Designing a nanobody against thioredoxin

Thioredoxin is a small redox protein that reduces disulfides in other proteins. The site in question is mostly loop: the tryptophan and cysteine at the active site, an acidic patch nearby, and two stretches with backbone available for hydrogen bonding. All structures and binding outcomes here are computational predictions, not experimental measurements.

Target sequence: MSGKIVDITNDIFQEAVVKADVPVVVDFWASWCGPCRMVAPIMEELAEEFDGKIKVSKVNVDDQGELAAQFRIMSIPTVLIFKDGQIAEKIVGARAKGEFVELIEKHL

Starting nanobody: EVQLVESGGGLVQPGGSLRLSCAASGFTVSSVPMAWYRQAPGKGRELVAGIDKGGDTIYADSVKGRFTISRDNAKNTLYLQMNSLRPEDTAVYYCAAFIMTPDEIDLEIHWGQGTLVTVSS

Modelled complex:
């Protein structure tokens, strides 16, 4: 449980993200993406640091084109923070951990 | 300044073949990862085939053994050879390029306008 990042598919999105009882951080990524590799370890740290307070998940845009289109993902990495089933924050590009922490804390 | 123009789509019978082309301008096709995606009616875009800067390729399971991605650096063009076409291959096919932004914090996904492939059954 602690530190586990869930791979989101279109089929589970409603239950895993929309119906979640805590904020959900969703990392839109692809394997071809160098900057995405810089964000991945940050997501692991956030999952551990905020265990019990948020959920951290990821969406592979190569496999989940419906989700990427639904949220108009035009570049990667893009991180969305969902609160009560709605987008609360959108962060484009590799960012420092502190930027993610600040935005997460706004919605706790 | 970045442009991708697909061509080669059309109507084909099951079992037939088509070759899609994606003419690129504003960058060199060998300098970035590129891919073909497709979008069937009512569905999201899905990866069909990709090729990285080193020439390594990846294919969706549904097309392995039937489709081949390649590029011609002299013509700055990406190709998709589609053989043994099935009705479920019917979709608009998009060429995509993953181009690093100047601040190097993200890859922008550049799409062509798409070319329609219809496989009648």
């Amino acid at each position: 449980m602690s530190g586990k990042i869930v791979d989101i598919t279109n089929d589970i999105f409603q239950e895993a993200v929309v119906k979640a009882d805590v904020p959900v951080v969703v990392d839109f990524w692809a394997s071809w993406c160098g900057p995405c590799r810089m964000v991945a370890p940050i997501m692991e740290e956030l999952a551990e640091e905020f265990d019990g307070k948020i959920k951290v998940s990821k969406v592979n845009v190569d496999d989940q084109g419906e989700l990427a289109a639904q949220f108009r993902i035009m570049s990667i990495p893009t991180v969305l923070i969902f609160k009560d089933g709605q987008i609360a924050e959108k962060i484009v590009g590799a960012r420092a951990k502190g930027e993610f922490v600040e935005l997460i804390e706004k919605h706790l | 300044e970045v442009q991708l123009v697909e061509s080669g789509g059309g109507l084909v019978q099951p079992g037939g073949s088509l070759r899609l082309s994606c003419a690129a301008s504003g960058f060199t096709v060998s300098s970035v990862p590129m891919a073909w995606y497709r979008q069937a009616p009512g569905k999201g875009r899905e990866l069909v085939a990709g090729i990285d800067k080193g020439g390594d390729t990846i294919y969706a399971d549904s097309v392995k053994g039937r489709f081949t991605i390649s590029r011609d650096n002299a013509k700055n063009t990406l190709y998709l050879q589609m053989n043994s076409l099935r009705p479920e291959d019917t979709a608009v096919y998009y060429c995509a390029a993953f181009i690093m932004t100047p601040d190097e914090i993200d890859l922008e996904i550049h799409w062509g306008q798409g070319t329609l492939v219809t496989v009648s059954s």

CDR3 supplies most of the starting interface. Binder I105, L107 and I109 form backbone-to-backbone hydrogen bonds with target A94, I76 and M74 respectively. Binder D106 hydrogen bonds to target S75, while binder F98 and M100 rest against target I76 and P35. Target W32 is met by binder P33 in CDR1 and I58 in CDR2. From the framework, Y37 and L47 hydrogen bond to target D62, and G44 to target E66. Every mutation is in the binder, and each variant is built on and compared with the working design, meaning the best one so far.

The first variant combines I51F, E104L, D106F and L107I, and is far inferior by the score. The model cannot place it reliably, so there are no new contacts to read. Binder I51 and E104 only graze the target to begin with, whereas D106 bonds to target S75 and L107 lies against target C33. That makes the latter two mutations the likelier culprits, though neither is isolated.

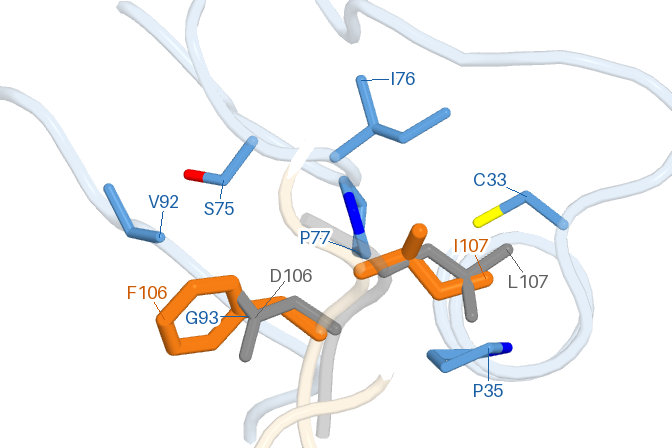
L107I and D106F near target C33, S75 and I76, with old side chains in gray, new ones in orange and target residues in blue. These views use one predicted model apiece and draw its polar contacts as dashes; the description keeps to bonds found in a majority of the models.

D106P with I109L is predicted to weaken binding greatly, again with no dependable complex. Proline cannot reproduce the aspartate's hydrogen bond to target S75, and it constrains the backbone between two residues that pair with the target. The change at 109, against target M74, may also contribute.

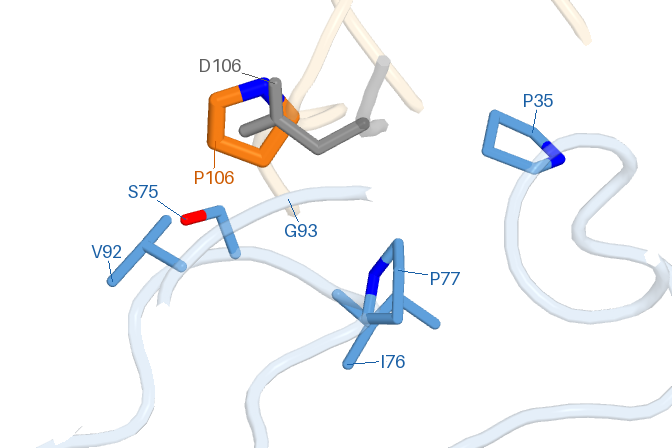
D106P beside target S75, I76 and G93.

With P33W and D52V, the nanobody is predicted to bind more weakly. The new tryptophan contacts target W32, as the proline does, and CDR2 position 52 has no lasting contact as either aspartate or valine. These contacts don't explain the loss.

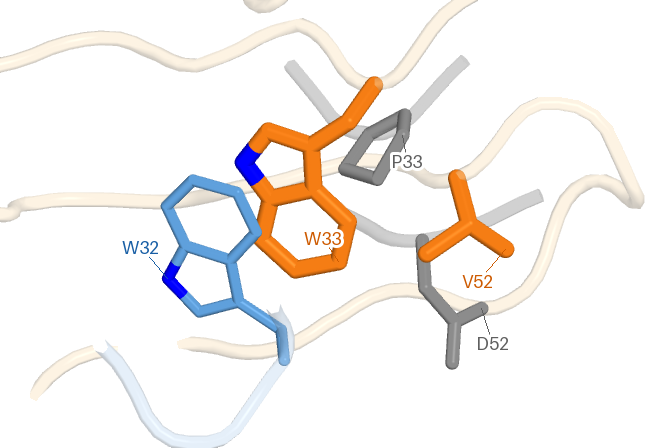
P33W and D52V with target W32.

P33A plus I105L leaves predicted binding about the same, so the starting design stays. Alanine gives up the contact with target W32. Leucine keeps the backbone bond to target A94 but loses the packing against G93 and A94, while the backbone of binder L107 gains a bond to target S75. Either the lost packing matters little or the new bond offsets it.

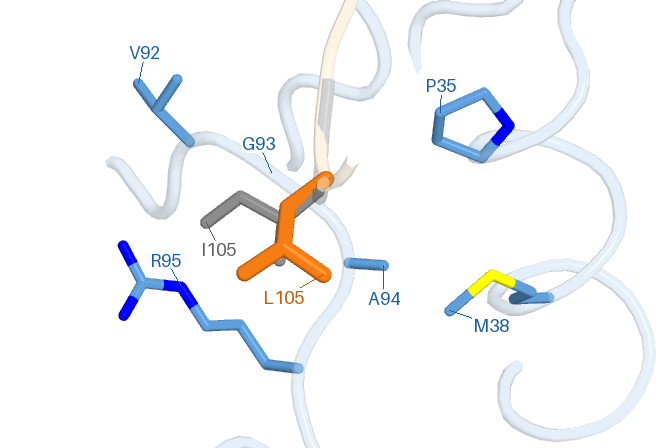
I105L near target G93, A94 and R95.

I109P alone is predicted to impair binding severely. The isoleucine both leans on target M74 and pairs with its backbone, and the proline variant has no trustworthy placement. Proline lacks an amide hydrogen and bends extended chains, so broken backbone pairing is a plausible cause.

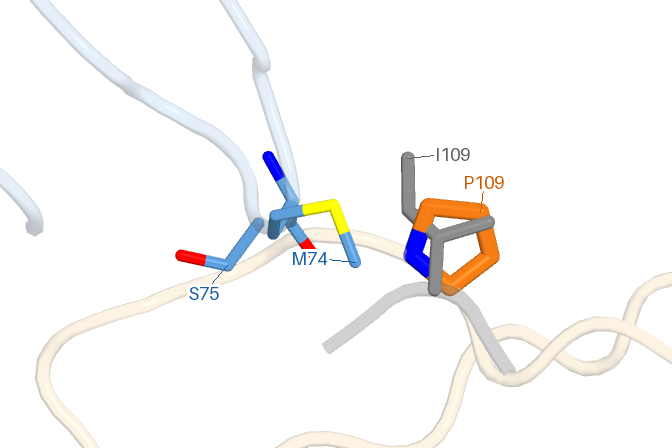
I109P, laid onto the earlier design's pose, next to target M74 and S75.

The CDR3 set I105Q, D106H, E108H and I109F is expected to give a weaker binder. The backbone bonds to target A94 and M74 survive, and there are additions: binder H106 reaches target V92, H108 bonds to the backbone of target M74, and F109 spreads onto target S75 and I76. However, position 106 loses its hydrogen bond to target S75, and 105 its packing against target A94. The added contacts apparently don't cover the cost of the set.

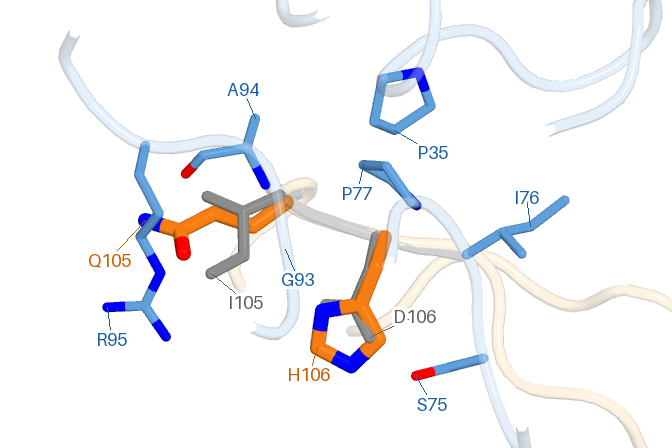
D106H and I105Q near target S75, G93 and A94.

P33R with T57L is predicted to bind far more tightly and becomes the working design. Arginine takes over the proline's contact with target W32, position 57 in CDR2 has no persistent contact before or after, and the backbone of binder L107 gains a bond to target S75. Arginine's flat, charged end suits an aromatic ring, especially beside an acidic patch, so I suspect R33. A contribution from L57 cannot be excluded.

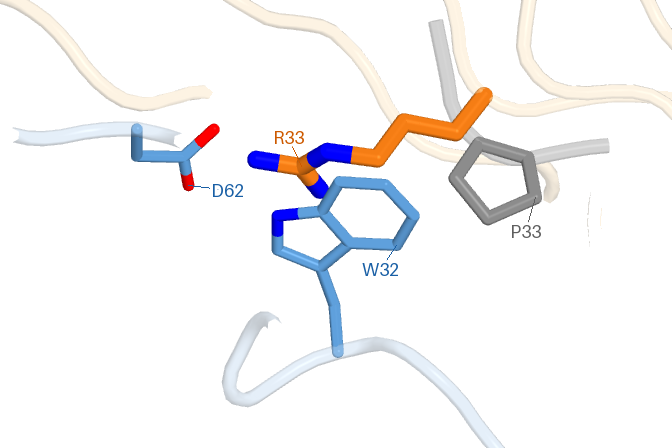
P33R with target W32 and D62.

R33P together with F98Y is far inferior by the score. The restored proline fails to hold contact with target W32, while binder position 98, which by now lies against W32, touches it with either ring. L57 is still present, which supports the case for the arginine, although the tyrosine clouds the comparison.

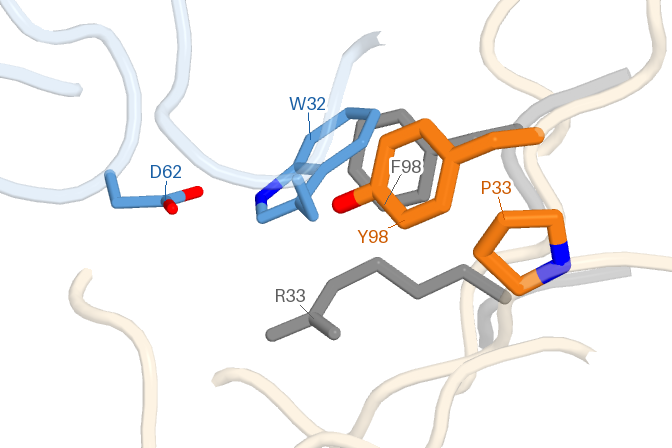
F98Y and R33P near target W32 and D62.

On its own, I58R is predicted to strengthen binding, and it is carried forward. At this stage the CDR2 isoleucine no longer has a regular partner on the target, whereas arginine forms a salt bridge with target D62. The simplest reading is that an idle hydrophobic side chain gives way to one with the length and charge to use the acidic patch.

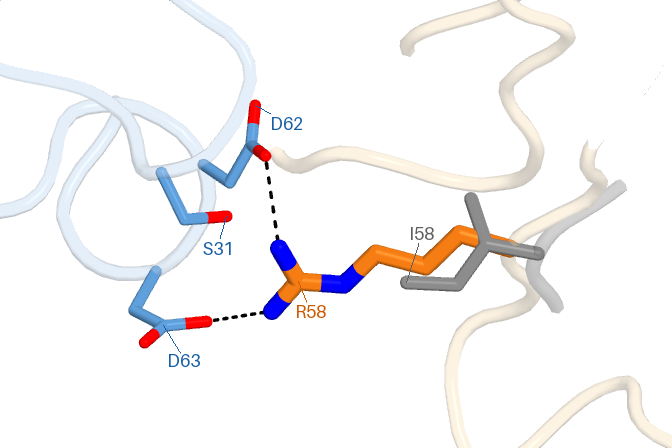
I58R beside target S31, D62 and D63.

D56S and E104G together make no real difference by the score and are not kept. Position 56 in CDR2 has no stable contact either way, and 104 in CDR3 only brushes target P35. Binder I109 loses a contact with target S75 at no evident cost. Neither acidic side chain seems to matter much.

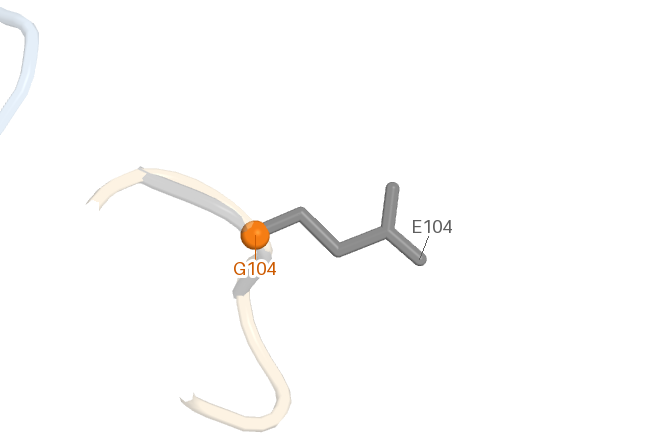
E104G, with no target residue close enough to draw.

The single mutation D106Q is predicted to bind about equally well, so the aspartate stays. Glutamine preserves the hydrogen bond to target S75, though the contact with target G93 goes, as does the bond from the binder's L107 backbone to S75. This suggests that position 106 doesn't need a negative charge.

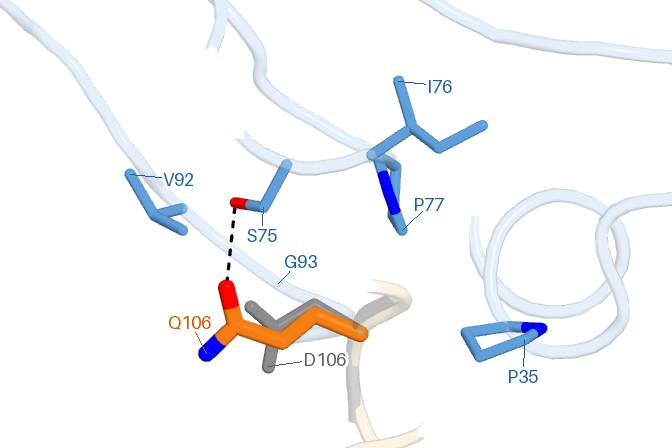
D106Q near target S75 and G93.

Combining F98Y, I105L, D106G and L107V is predicted to weaken binding. Binder Y98 stays on target W32, and the backbone bonds at 105 and 107 persist. The side chains shift, with binder L105 trading target G93 for M38, and V107 trading target C33 for P35. Glycine at 106 loses the bond to target S75, and binder I109 also leaves that serine. Backbone pairing alone seems insufficient to maintain the fit, but no single mutation can be blamed.

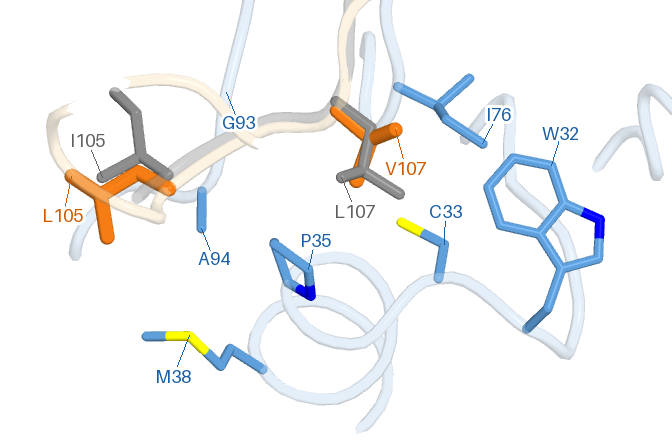
L107V and I105L among target C33, P35, M38 and A94.

D106L with E108P is expected to be a much weaker binder, and the model finds no convincing way to dock it. Leucine's side chain cannot hydrogen bond to target S75 as the aspartate does. Binder E108 only skims target M74 and S75, but it sits between the backbone-paired residues 107 and 109, where a proline could distort the whole segment.

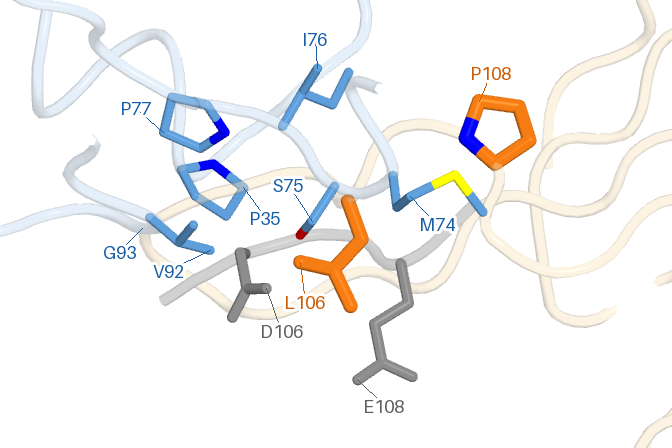
D106L and E108P, laid onto the earlier design's pose, near target M74, S75 and G93.

D52N with F98Y is predicted to improve binding, and both enter the working design. Asparagine touches target W32, which the aspartate does not, and tyrosine keeps W32 while also reaching target I76. The bond from binder Y37 to target D62 is lost. F98Y also appears in two earlier losing variants, so either its companions there mask a benefit or the gain here depends on N52.

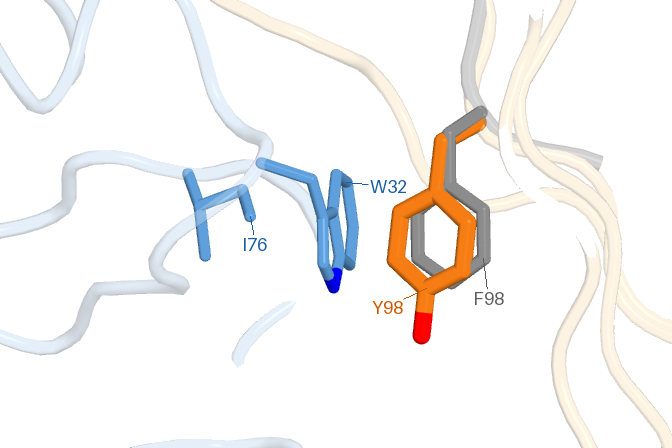
F98Y with target W32 and I76.

The variant carrying G54D, D56S, T101S and I109V is superior by the score and becomes the working design. Positions 54 and 56 in CDR2 and 101 in CDR3 have no sustained contact before or after. Valine at 109 retains both the backbone bond and the packing with target M74. Binder E108 settles against target S75, while Y98 loses target I76 and L107 its bond to target S75. These small shifts don't account for the gain.

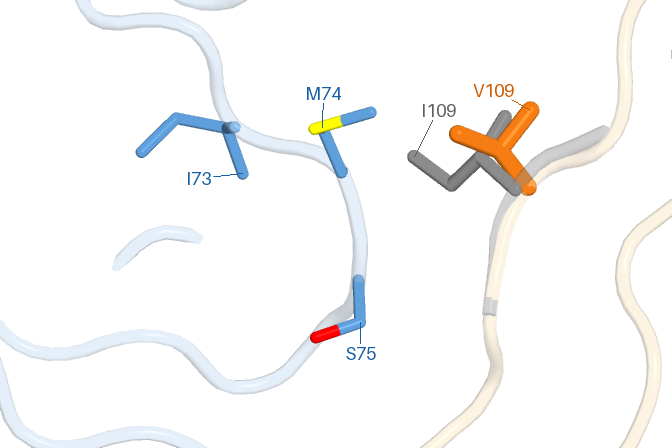
I109V beside target I73, M74 and S75.

E108L leaves predicted binding essentially unchanged and is not adopted. Leucine rests against target S75 just as glutamate does, so this contact appears indifferent to charge.

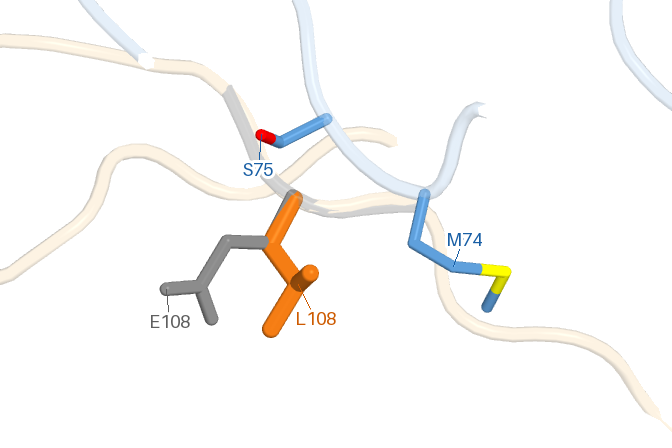
E108L next to target M74 and S75.

Taken together, R33D, Y98I, I105T and E108N are predicted to impair binding greatly. In the working design, R33 lies against target W32 and also forms a salt bridge with target D62. Aspartate hardly reaches the ring and probably repels the acidic patch. Binder I98 still meets target W32, but T105 loses packing against target A94 and N108 loosens from target S75.

The effects spread: binder N52 leaves target W32, R58 loses a salt bridge with target D63, and D106 loses packing against target S75. New contacts from binder Y37, R58 and D106 to target D62, W32 and G93 respectively don't compensate. The charge reversal is my main suspect, though it isn't tested alone.

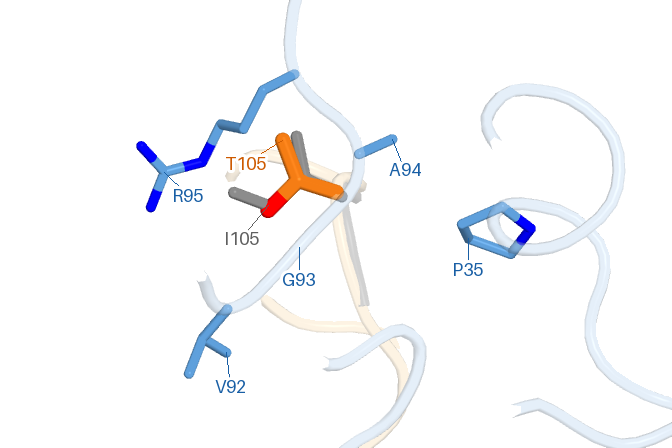
I105T near target G93, A94 and R95.

R58K is about level by the score, so the arginine is retained. Lysine keeps the salt bridges to target D62 and D63 while dropping the arginine's packing against D62, which suggests that positive charge and reach are what count here.

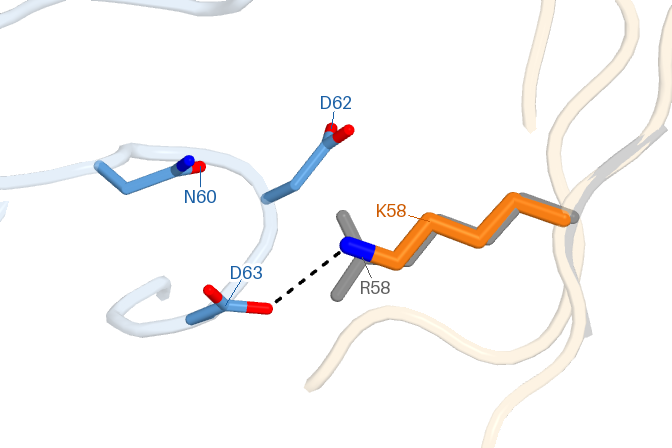
R58K beside target N60, D62 and D63.

The best design overall carries P33R, D52N, G54D, D56S, T57L, I58R, F98Y, T101S and I109V. It is predicted to bind far more tightly than the starting nanobody, and its interface is modelled with confidence.

Final sequence: EVQLVESGGGLVQPGGSLRLSCAASGFTVSSVRMAWYRQAPGKGRELVAGINKDGSLRYADSVKGRFTISRDNAKNTLYLQMNSLRPEDTAVYYCAAYIMSPDEIDLEVHWGQGTLVTVSS

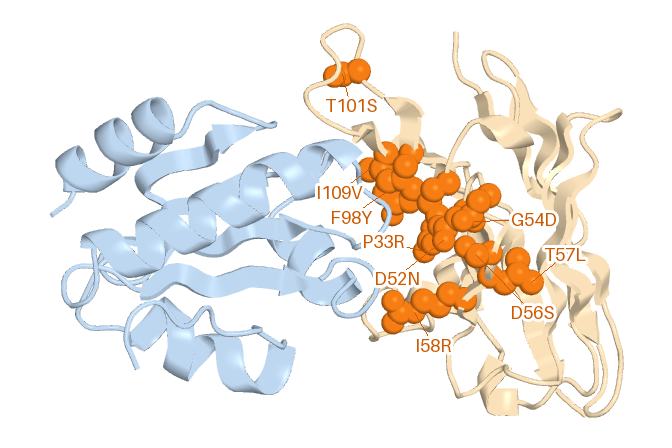
The whole final complex, with the target in pale blue, the binder in pale orange and side chains that differ from the start as orange spheres.

For this target, the predictions favor a CDR3 whose backbone pairs with target A94, I76 and M74 through binder positions 105, 107 and 109. Aliphatic side chains suit those positions, with isoleucine, leucine and valine in the best design, and binder M100 covers target P35. Position 106 does well with a hydrogen-bonding partner for target S75, either aspartate or glutamine, and 108 accepts glutamate or leucine.

Around target W32, the favored arrangement is arginine at binder 33, asparagine at 52 and tyrosine at 98, though their separate contributions are unresolved. The target's D62 and D63 call for long, positive side chains: that same R33, plus arginine or lysine at 58. The predictions argue against an acid at 33, against replacing several contacting CDR3 residues at once, and above all against proline at 106, 108 or 109, since every variant containing one loses a credible binding mode.